# Fitting a minibinder to a DUF2294 family protein

The target is a DUF2294 family protein from a candidate division KSB1 bacterium: MLAFFFDPAEWSAEMSNSKTNLEQKISALVADFLEQQLGEHAGSVETFLSGNLATVYARDCFSPGEQALASNETDWRLFHQFKSQQFDSVKFLLKERLEEITGCEVCDIVSAIGPNGMRFEVFTLKKNIDN

The starting design is a 73-residue minibinder: SKKQKYEFKLENGNDSLELEIIDGEDEKKFTFRIKVDGKTITLIIIYDKKTKTYKIAIIDEDGNKVEFEIKEQ

Modelled complex:
């Protein structure tokens, strides 16, 4: 009945053929969110879906001064904490827009900053009640 | 090889993020353990020093997995 929901094997085959329209929409939405709410002009944003797990990868988001902070472990911890709190203050806007385009409830979104200025937004999608 | 571990905890309740870094001769591995809404998500980033390539994996407790590669240059 809901055969269009991906399972691991079916997901791999479909993902190998193309980036899905939904992944492209999520990437565009997150790029706009980063720019409008955080002033971050990502060089690229890419979204990967696997079952209900969503990962958004954004690169080249940070200014040169911010990137310099990320190269020092002490400064990196403070930078990450600040960016996490900044993201938390506005993440409800991203959650709302994600729910509009996916038709699913979005669980809490976690922002992680990796090496070399990598930015990850990780969340899960739940089937909406009463759909 | 050199192992570095440091922890960073988000201050919004019971959510947490831990980071472990293992810097080896041929690769550097970053492991993020993320706990949110009672679930654990693991983000692994492996940098291959010879090919200058990042391999990224994201894994949740339900067996969902995302993997991809990014060349540094």
């Amino acid at each position: 009945m809901l055969a269009f929901f991906f399972d691991p094997a079916e997901w791999s085959a479909e993902m190998s053929n193309s980036k899905t329209n939904l992944e492209q929409k999520i990437s565009a939405l997150v790029a706009d969110f980063l720019e409008q709410q955080l002033g971050e002009h990502a060089g690229s944003v890419e979204t990967f879906l696997s079952g209900n797990l969503a990962t958004v990868y954004a690169r080249d988001c940070f200014s040169p001064g911010e990137q310099a902070l990320a190269s020092n472990e002490t400064d990196w911890r403070l930078f990450h904490q600040f960016k996490s709190q900044q993201f938390d203050s506005v993440k409800f806007l991203l959650k709302e827009r994600l729910e509009e385009i996916t038709g699913c409830e979005v669980c809490d979104i976690v922002s992680a900053i990796g090496p070399n200025g990598m930015r990850f937004e990780v969340f899960t999608l739940k089937k909406n009640i009463d759909n | 090889s050199k192992k570095q571990k440091y922890e960073f905890k988000l201050e919004n309740g019971n959510d947490s993020l831990e980071l472990e870094i293992i810097d080896g001769e041929d690769e550097k591995k970053f492991t993020f353990r993320i706990k949110v809404d009672g679930k654990t998500i693991t983000l692994i980033i492996i940098y291959d020093k010879k090919t200058k390539t990042y391999k990224i994996a994201i894994i949740d407790e339900d067996g969902n997995k995302v993997e991809f590669e990014i060349k540094e240059q």

The site spans a helix and several strands of the target. Binder Y6, F8 and L19 meet the helix around E73, W76, R77 and H80. The binder's later strands cover a largely hydrophobic target surface that includes F48, Y57, V110, F120 and V122, with D108 on a neighboring loop.

Every structure and outcome here is a prediction, with no experimental measurements behind it.

## Step 1: Position 37

D to R at position 37: probably a worse binder, by prediction. This binder loop residue starts near target D108, another negative charge. Arginine could in principle form a salt bridge there, but the variant has no reliable placement, so contacts cannot explain the loss. The starting design remains the current lead.

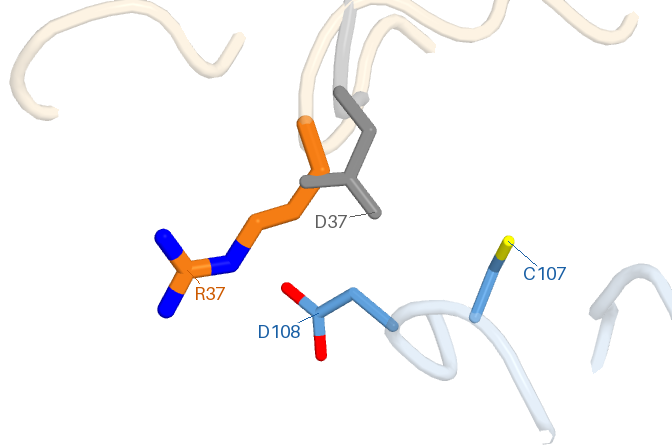
D37R overlaid on the earlier pose, with the old side chain gray, the new one orange and target C107 and D108 blue. Each close-up shows one of several predicted models, with close polar atoms joined by dashes; the description keeps to bonds found in a majority of the models.

## Step 2: Positions 12, 58 and 68

Changing N to K at position 12, I to H at 58 and F to L at 68 probably impairs modelled binding. In the current lead, N12 grazes target D88, I58 rests on target T55, and F68 lies against target F48 and Y57. The new pose is uncertain, but adding polarity and removing a ring may both weaken this packing.

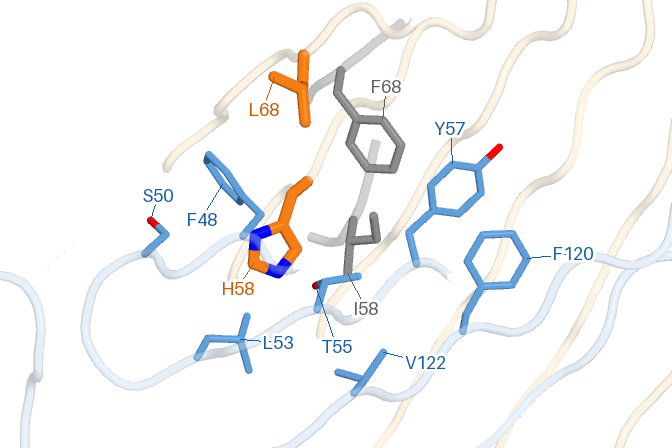
I58H and F68L beside target F48, T55 and Y57.

## Step 3: Positions 4, 6, 12 and 37

Q to K at position 4, Y to F at 6, N to I at 12 and D to N at 37, versus the current lead: predicted weaker. Binder Y6, which lies against target E73 and W76, loses its hydroxyl. The mutations at 4, 12 and 37 fall near target E73, D88 and D108, respectively. No dependable pose emerges, and none can be singled out.

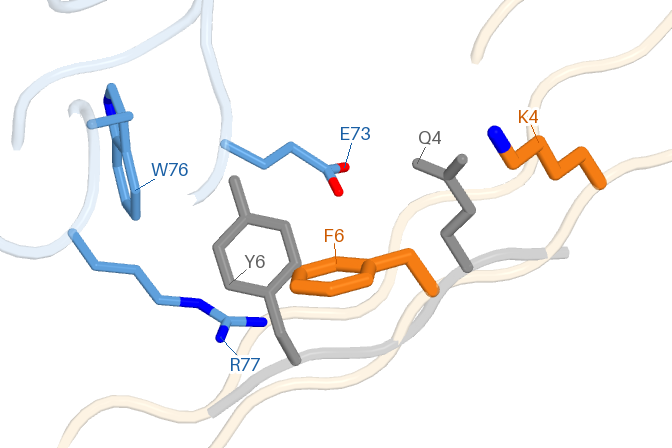
Y6F and Q4K overlaid on the earlier pose near target E73, W76 and R77.

## Step 4: Position 43

L to F at position 43: expected to be a worse binder. L43, on the binder's fourth strand, sits against target F120. The variant cannot be placed with confidence, but a rigid ring may be too bulky for a space that suits leucine.

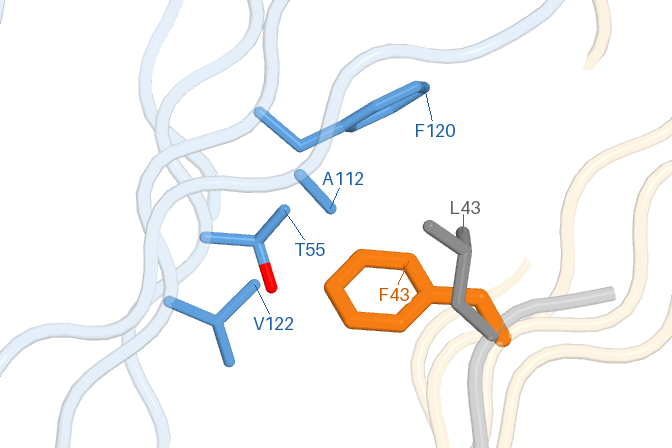
L43F overlaid on the earlier pose near target A112, F120 and V122.

## Step 5: Positions 6, 10, 15 and 17

Combining Y to F at position 6, L to E at 10, D to E at 15 and L to V at 17 is predicted to impair binding. Binder L10 and L17 only brush the target beforehand, and the new contacts are unresolved. The set removes the Y6 hydroxyl again, adds an acid and retains a negative charge near target D108, any of which could matter.

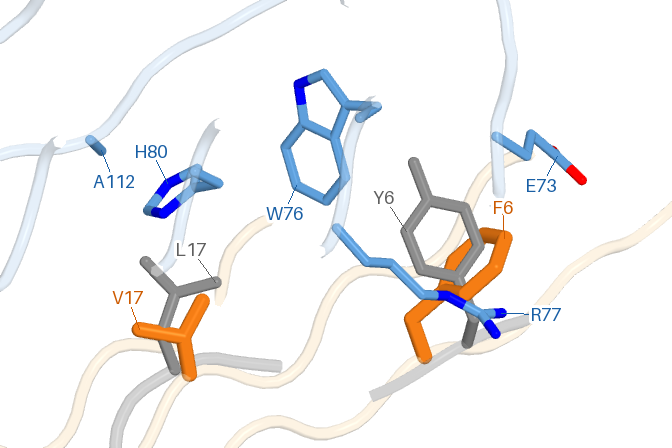
Y6F and L17V overlaid on the earlier pose near target E73, W76, H80 and A112.

## Step 6: Position 15

D to N at position 15 versus the current lead: predicted far stronger. The aspartate on the binder's second strand sits close to the like charge of target D108. Asparagine, similar in shape but neutral, hydrogen-bonds to D108 and packs against both it and target V110. Trading repulsion for a hydrogen bond plausibly drives the gain.

Binder V36 also picks up target V122 and F123, while binder I70 leaves target Y57. This variant becomes the current lead.

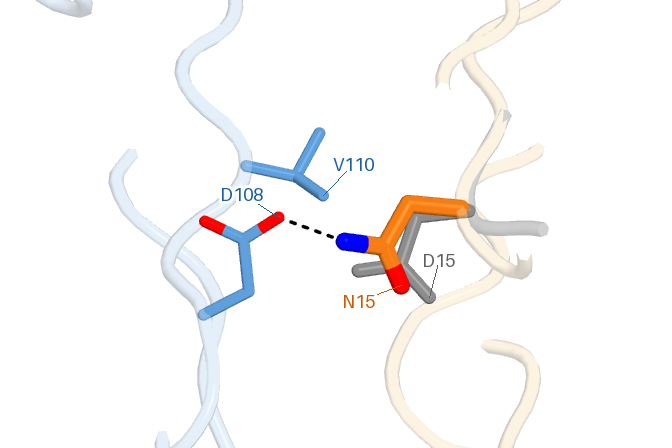
D15N beside target D108 and V110, with the old binder overlaid on the new pose.

## Step 7: Positions 6, 32, 64 and 66

Y to N at position 6, F to W at 32, N to F at 64 and V to M at 66: probably a far worse binder, as modelled. Binder Y6 loses the ring that covers target E73, W76 and R77, while binder F32 grows where it meets target A112 to G114. Lost packing or crowding could be responsible, as could the mutations near target S50 and F48; there is no trustworthy pose to consult.

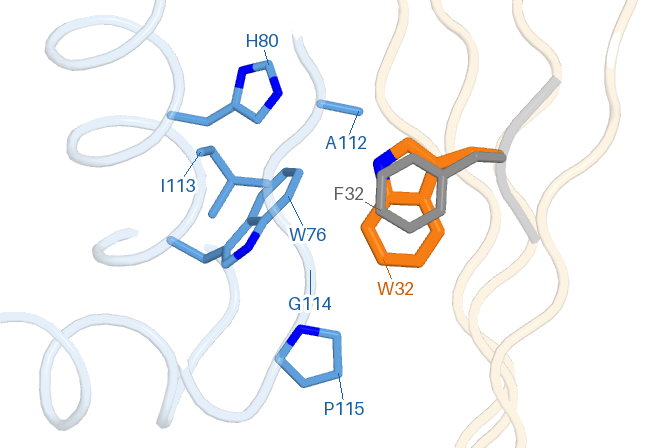
F32W among target W76, H80 and A112 to P115.

## Step 8: Positions 9, 60 and 66

Changing K to E at position 9, D to N at 60 and V to I at 66 probably improves computed binding. Binder V66 packs only against target F48, whereas the larger I66 also reaches L49, S50, L53 and A54. Binder position 60 switches its hydrogen bond from target S50 to N52 and packs against L53.

Binder E9 gains a hydrogen bond to target Q81, but it is a backbone bond, so the new charge may be incidental. The pose shifts too, and binder N15 loses its packing. Credit cannot be divided, and all three mutations join the current lead.

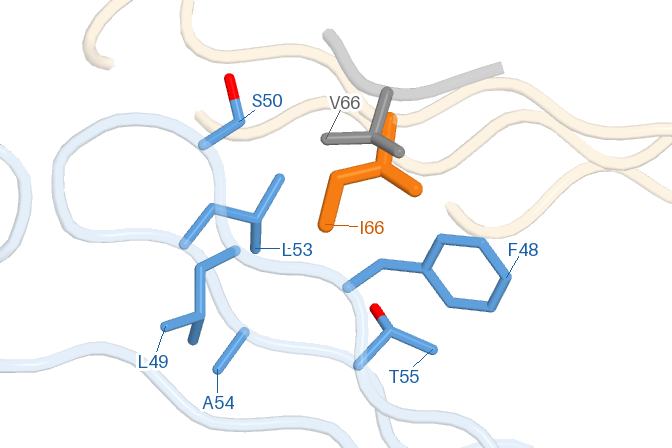
V66I beside target F48, L49, S50, L53 and A54, with the old binder overlaid on the new pose.

## Step 9: Positions 8, 10 and 43

F to Y at position 8, L to K at 10 and L to F at 43, versus the current lead: predicted far weaker. L43F is already unfavorable alone. Here binder F8 also gains a hydroxyl where it meets target R77, H80 and Q81, and position 10 gains a charge near target D88 and V110. These may add to the cost, though the resulting pose is unclear.

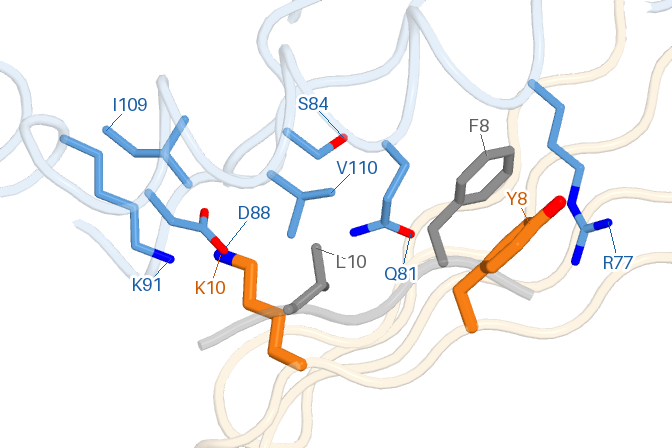
F8Y and L10K overlaid on the earlier pose near target R77, Q81, D88 and V110.

## Step 10: Positions 36, 43, 54 and 68

V to L at position 36, L to Y at 43, Y to L at 54 and F to P at 68: expected to be a much worse binder. Bulk is added beside target D108 and F120, while the rings covering target P115, M118, F48 and Y57 disappear. Proline also tends to disrupt strands. With no credible pose, these remain candidate causes.

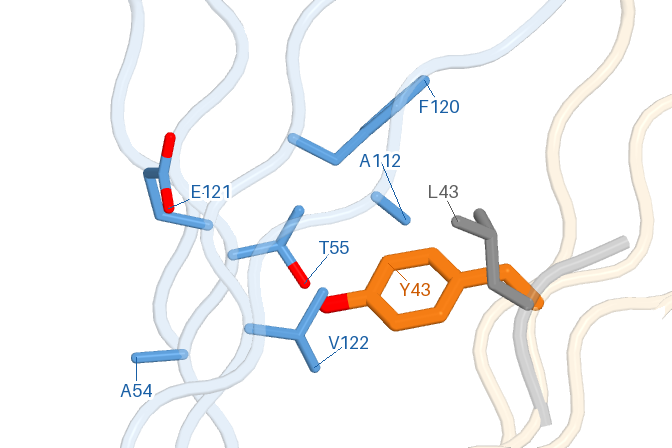
L43Y overlaid on the earlier pose near target T55, F120 and V122.

## Step 11: Position 70

I to K at position 70 is predicted to impair binding severely. In the current lead, I70 on the sixth strand rests against target Y57 and M118. The lysine variant finds no convincing placement, perhaps because this hydrophobic patch offers little compensation for burying a charge.

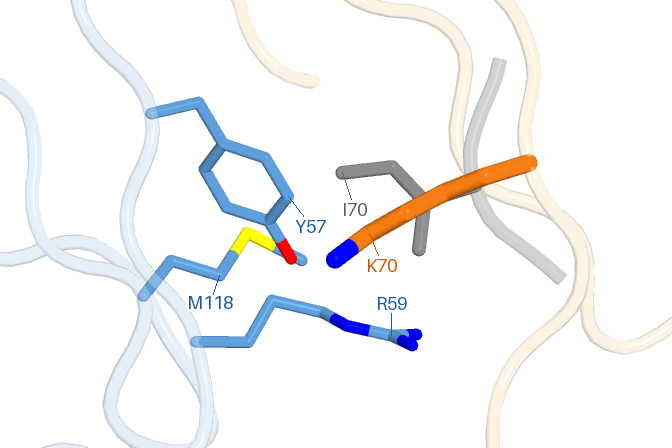
I70K overlaid on the earlier pose near target Y57, R59 and M118.

## Step 12: Position 72

E to H at position 72 versus the current lead: computed to be far weaker. Binder E72, in the tail, only skims target N116. Histidine makes no lasting contact, and the binder adopts a different pose. The local contacts do not explain so large a drop.

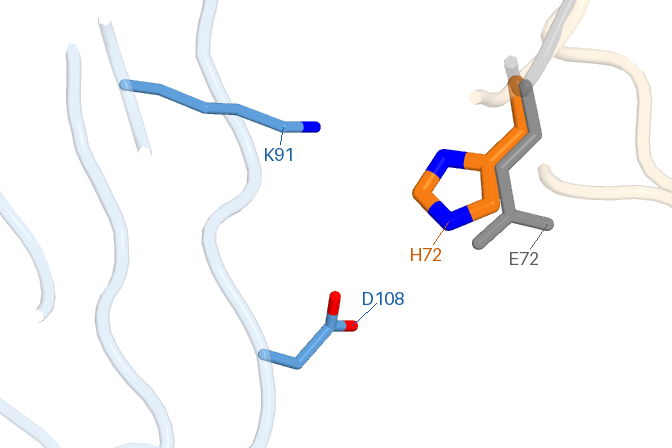
E72H with target K91 and D108, the old binder overlaid on the new pose.

## Step 13: Positions 34, 53, 57 and 58

I to Q at position 34, T to I at 53, A to K at 57 and I to V at 58: probably a better binder, by prediction. Binder Q34 keeps target V110 but gives up V122. Binder V58 picks up V122 while retaining target L53 and T55. Binder positions 53 and 57 have no consistent target contact before or after.

On the helix, binder Y6 gains a hydrogen bond to target E73 and binder F8 reaches target W76, suggesting better overall seating. Binder N15 loses its bond to target D108, so its lasting value may be its neutrality. All four mutations enter the current lead, with their separate effects unknown.

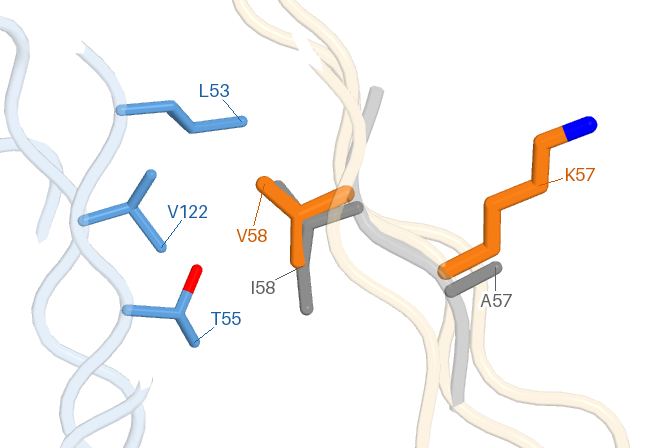
I58V and A57K with target L53, T55 and V122.

## Step 14: Positions 8, 62 and 68

Changing F to Y at position 8, D to T at 62 and F to H at 68 is expected to impair binding sharply. Of four target helix contacts, binder position 8 keeps only Q81. Position 62 loses its hydrogen bond to target N52, and position 68 loses target Y57. More polar rings seem a poor match here, although neither is tested alone.

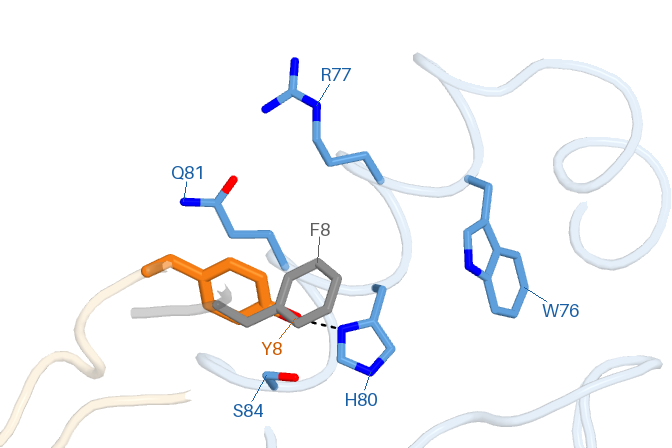
F8Y beside target W76, R77, H80 and Q81.

## Step 15: Positions 6, 11, 32 and 41

Y to R at position 6, E to D at 11, F to Y at 32 and I to F at 41, versus the current lead: predicted far weaker. Binder R6 forms a salt bridge with target E73, Y32 hydrogen-bonds to the backbone of target I113, and F41 adds target L53 and F123.

However, the pose shifts. Position 6 leaves target W76 and R77, and the shorter D11 loses both the salt bridge to target K91 and the backbone bond to target D88. Such losses apparently outweigh the gains.

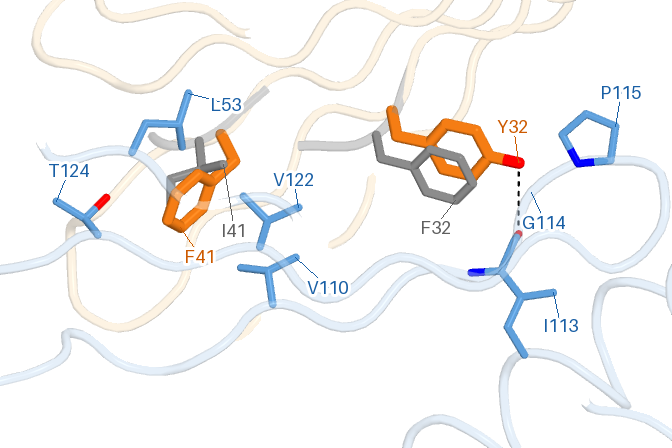
F32Y and I41F with target L53, V110, I113 and V122.

## Step 16: Positions 6, 9, 19 and 32

Y to T at position 6, E to D at 9, L to M at 19 and F to I at 32: probably a far worse binder, as computed. Without their rings, binder positions 6 and 32 merely graze target R77 and I113, respectively, and D9 loses the bond to target Q81. Binder M19 adds target H80 to its W76 contact, seemingly too little to compensate.

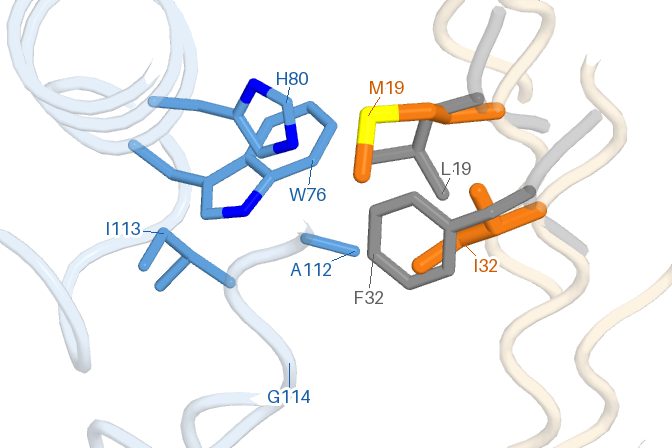
F32I and L19M beside target W76, H80 and I113.

## Step 17: Position 6

Y to H at position 6 probably impairs modelled binding. The binder's tyrosine hydrogen-bonds to target E73 and packs against E73, W76 and R77, whereas histidine scarcely reaches E73. Binder F8 also loses target W76 and H80, suggesting that tyrosine helps hold the first strand against the helix.

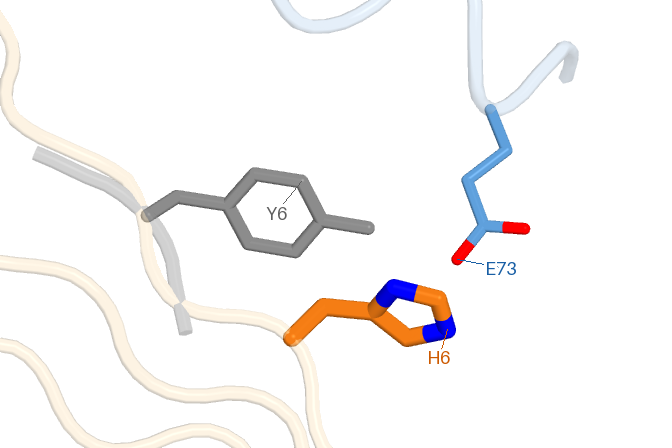
Y6H near target E73, with the old binder overlaid on the new pose.

## Step 18: Position 70

I to V at position 70 versus the current lead: predicted about equivalent. Valine keeps target Y57 but loses M118. Given the result with lysine, hydrophobic character seems to matter more here than exact size. The current lead keeps I70.

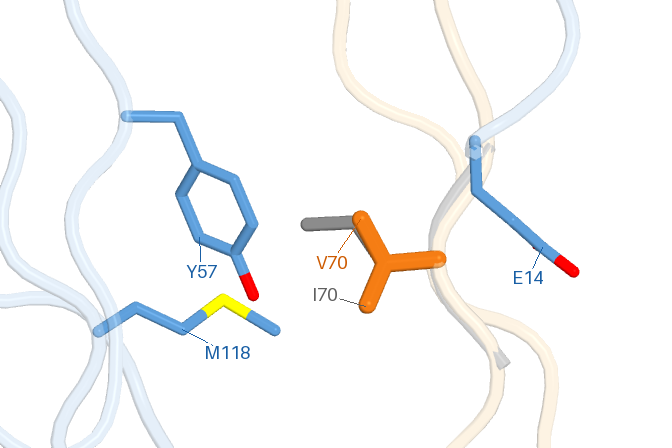
I70V near target Y57 and M118, with the old binder overlaid on the new pose.

## The final design

The best design comes from step 13 and is predicted to bind far better than the start, with a confidently modelled interface. It carries K9E, D15N, I34Q, T53I, A57K, I58V, D60N and V66I.

Its sequence is: SKKQKYEFELENGNNSLELEIIDGEDEKKFTFRQKVDGKTITLIIIYDKKTKIYKIKVINEDGNKIEFEIKEQ

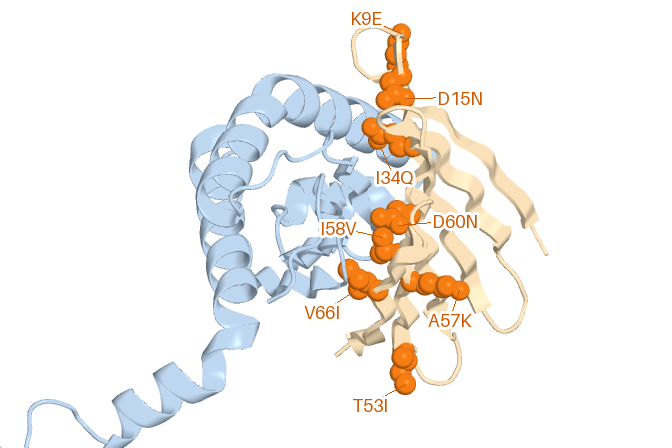
The final complex, with the target pale blue, the binder pale orange and the mutated side chains as orange spheres.

## What this target wants

Against the target helix, the predictions favor aromatic binder residues: tyrosine at 6 to cover W76 and bond to E73, and phenylalanine at 8 and 32 around H80. The evidence at 8 and 32 comes only from combined mutations.

Across the target strands, they favor well-fitted hydrophobic side chains. Binder L43 meets target F120, V58 and I66 meet target L53 and T55, F68 meets target F48 and Y57, and isoleucine or valine serves at 70.

At the edges, the clearest predicted gain comes from neutral asparagine replacing aspartate at binder position 15, near target D108. The preferred model also pairs binder E11 with target K91, and binder N60, D62 and N64 with target N52.

The predictions argue against an aromatic ring at binder position 43, lysine at 70, histidine at 6 or 72, and arginine at 37. They also suggest that a new salt bridge is a poor trade when it comes with lost packing along the helix.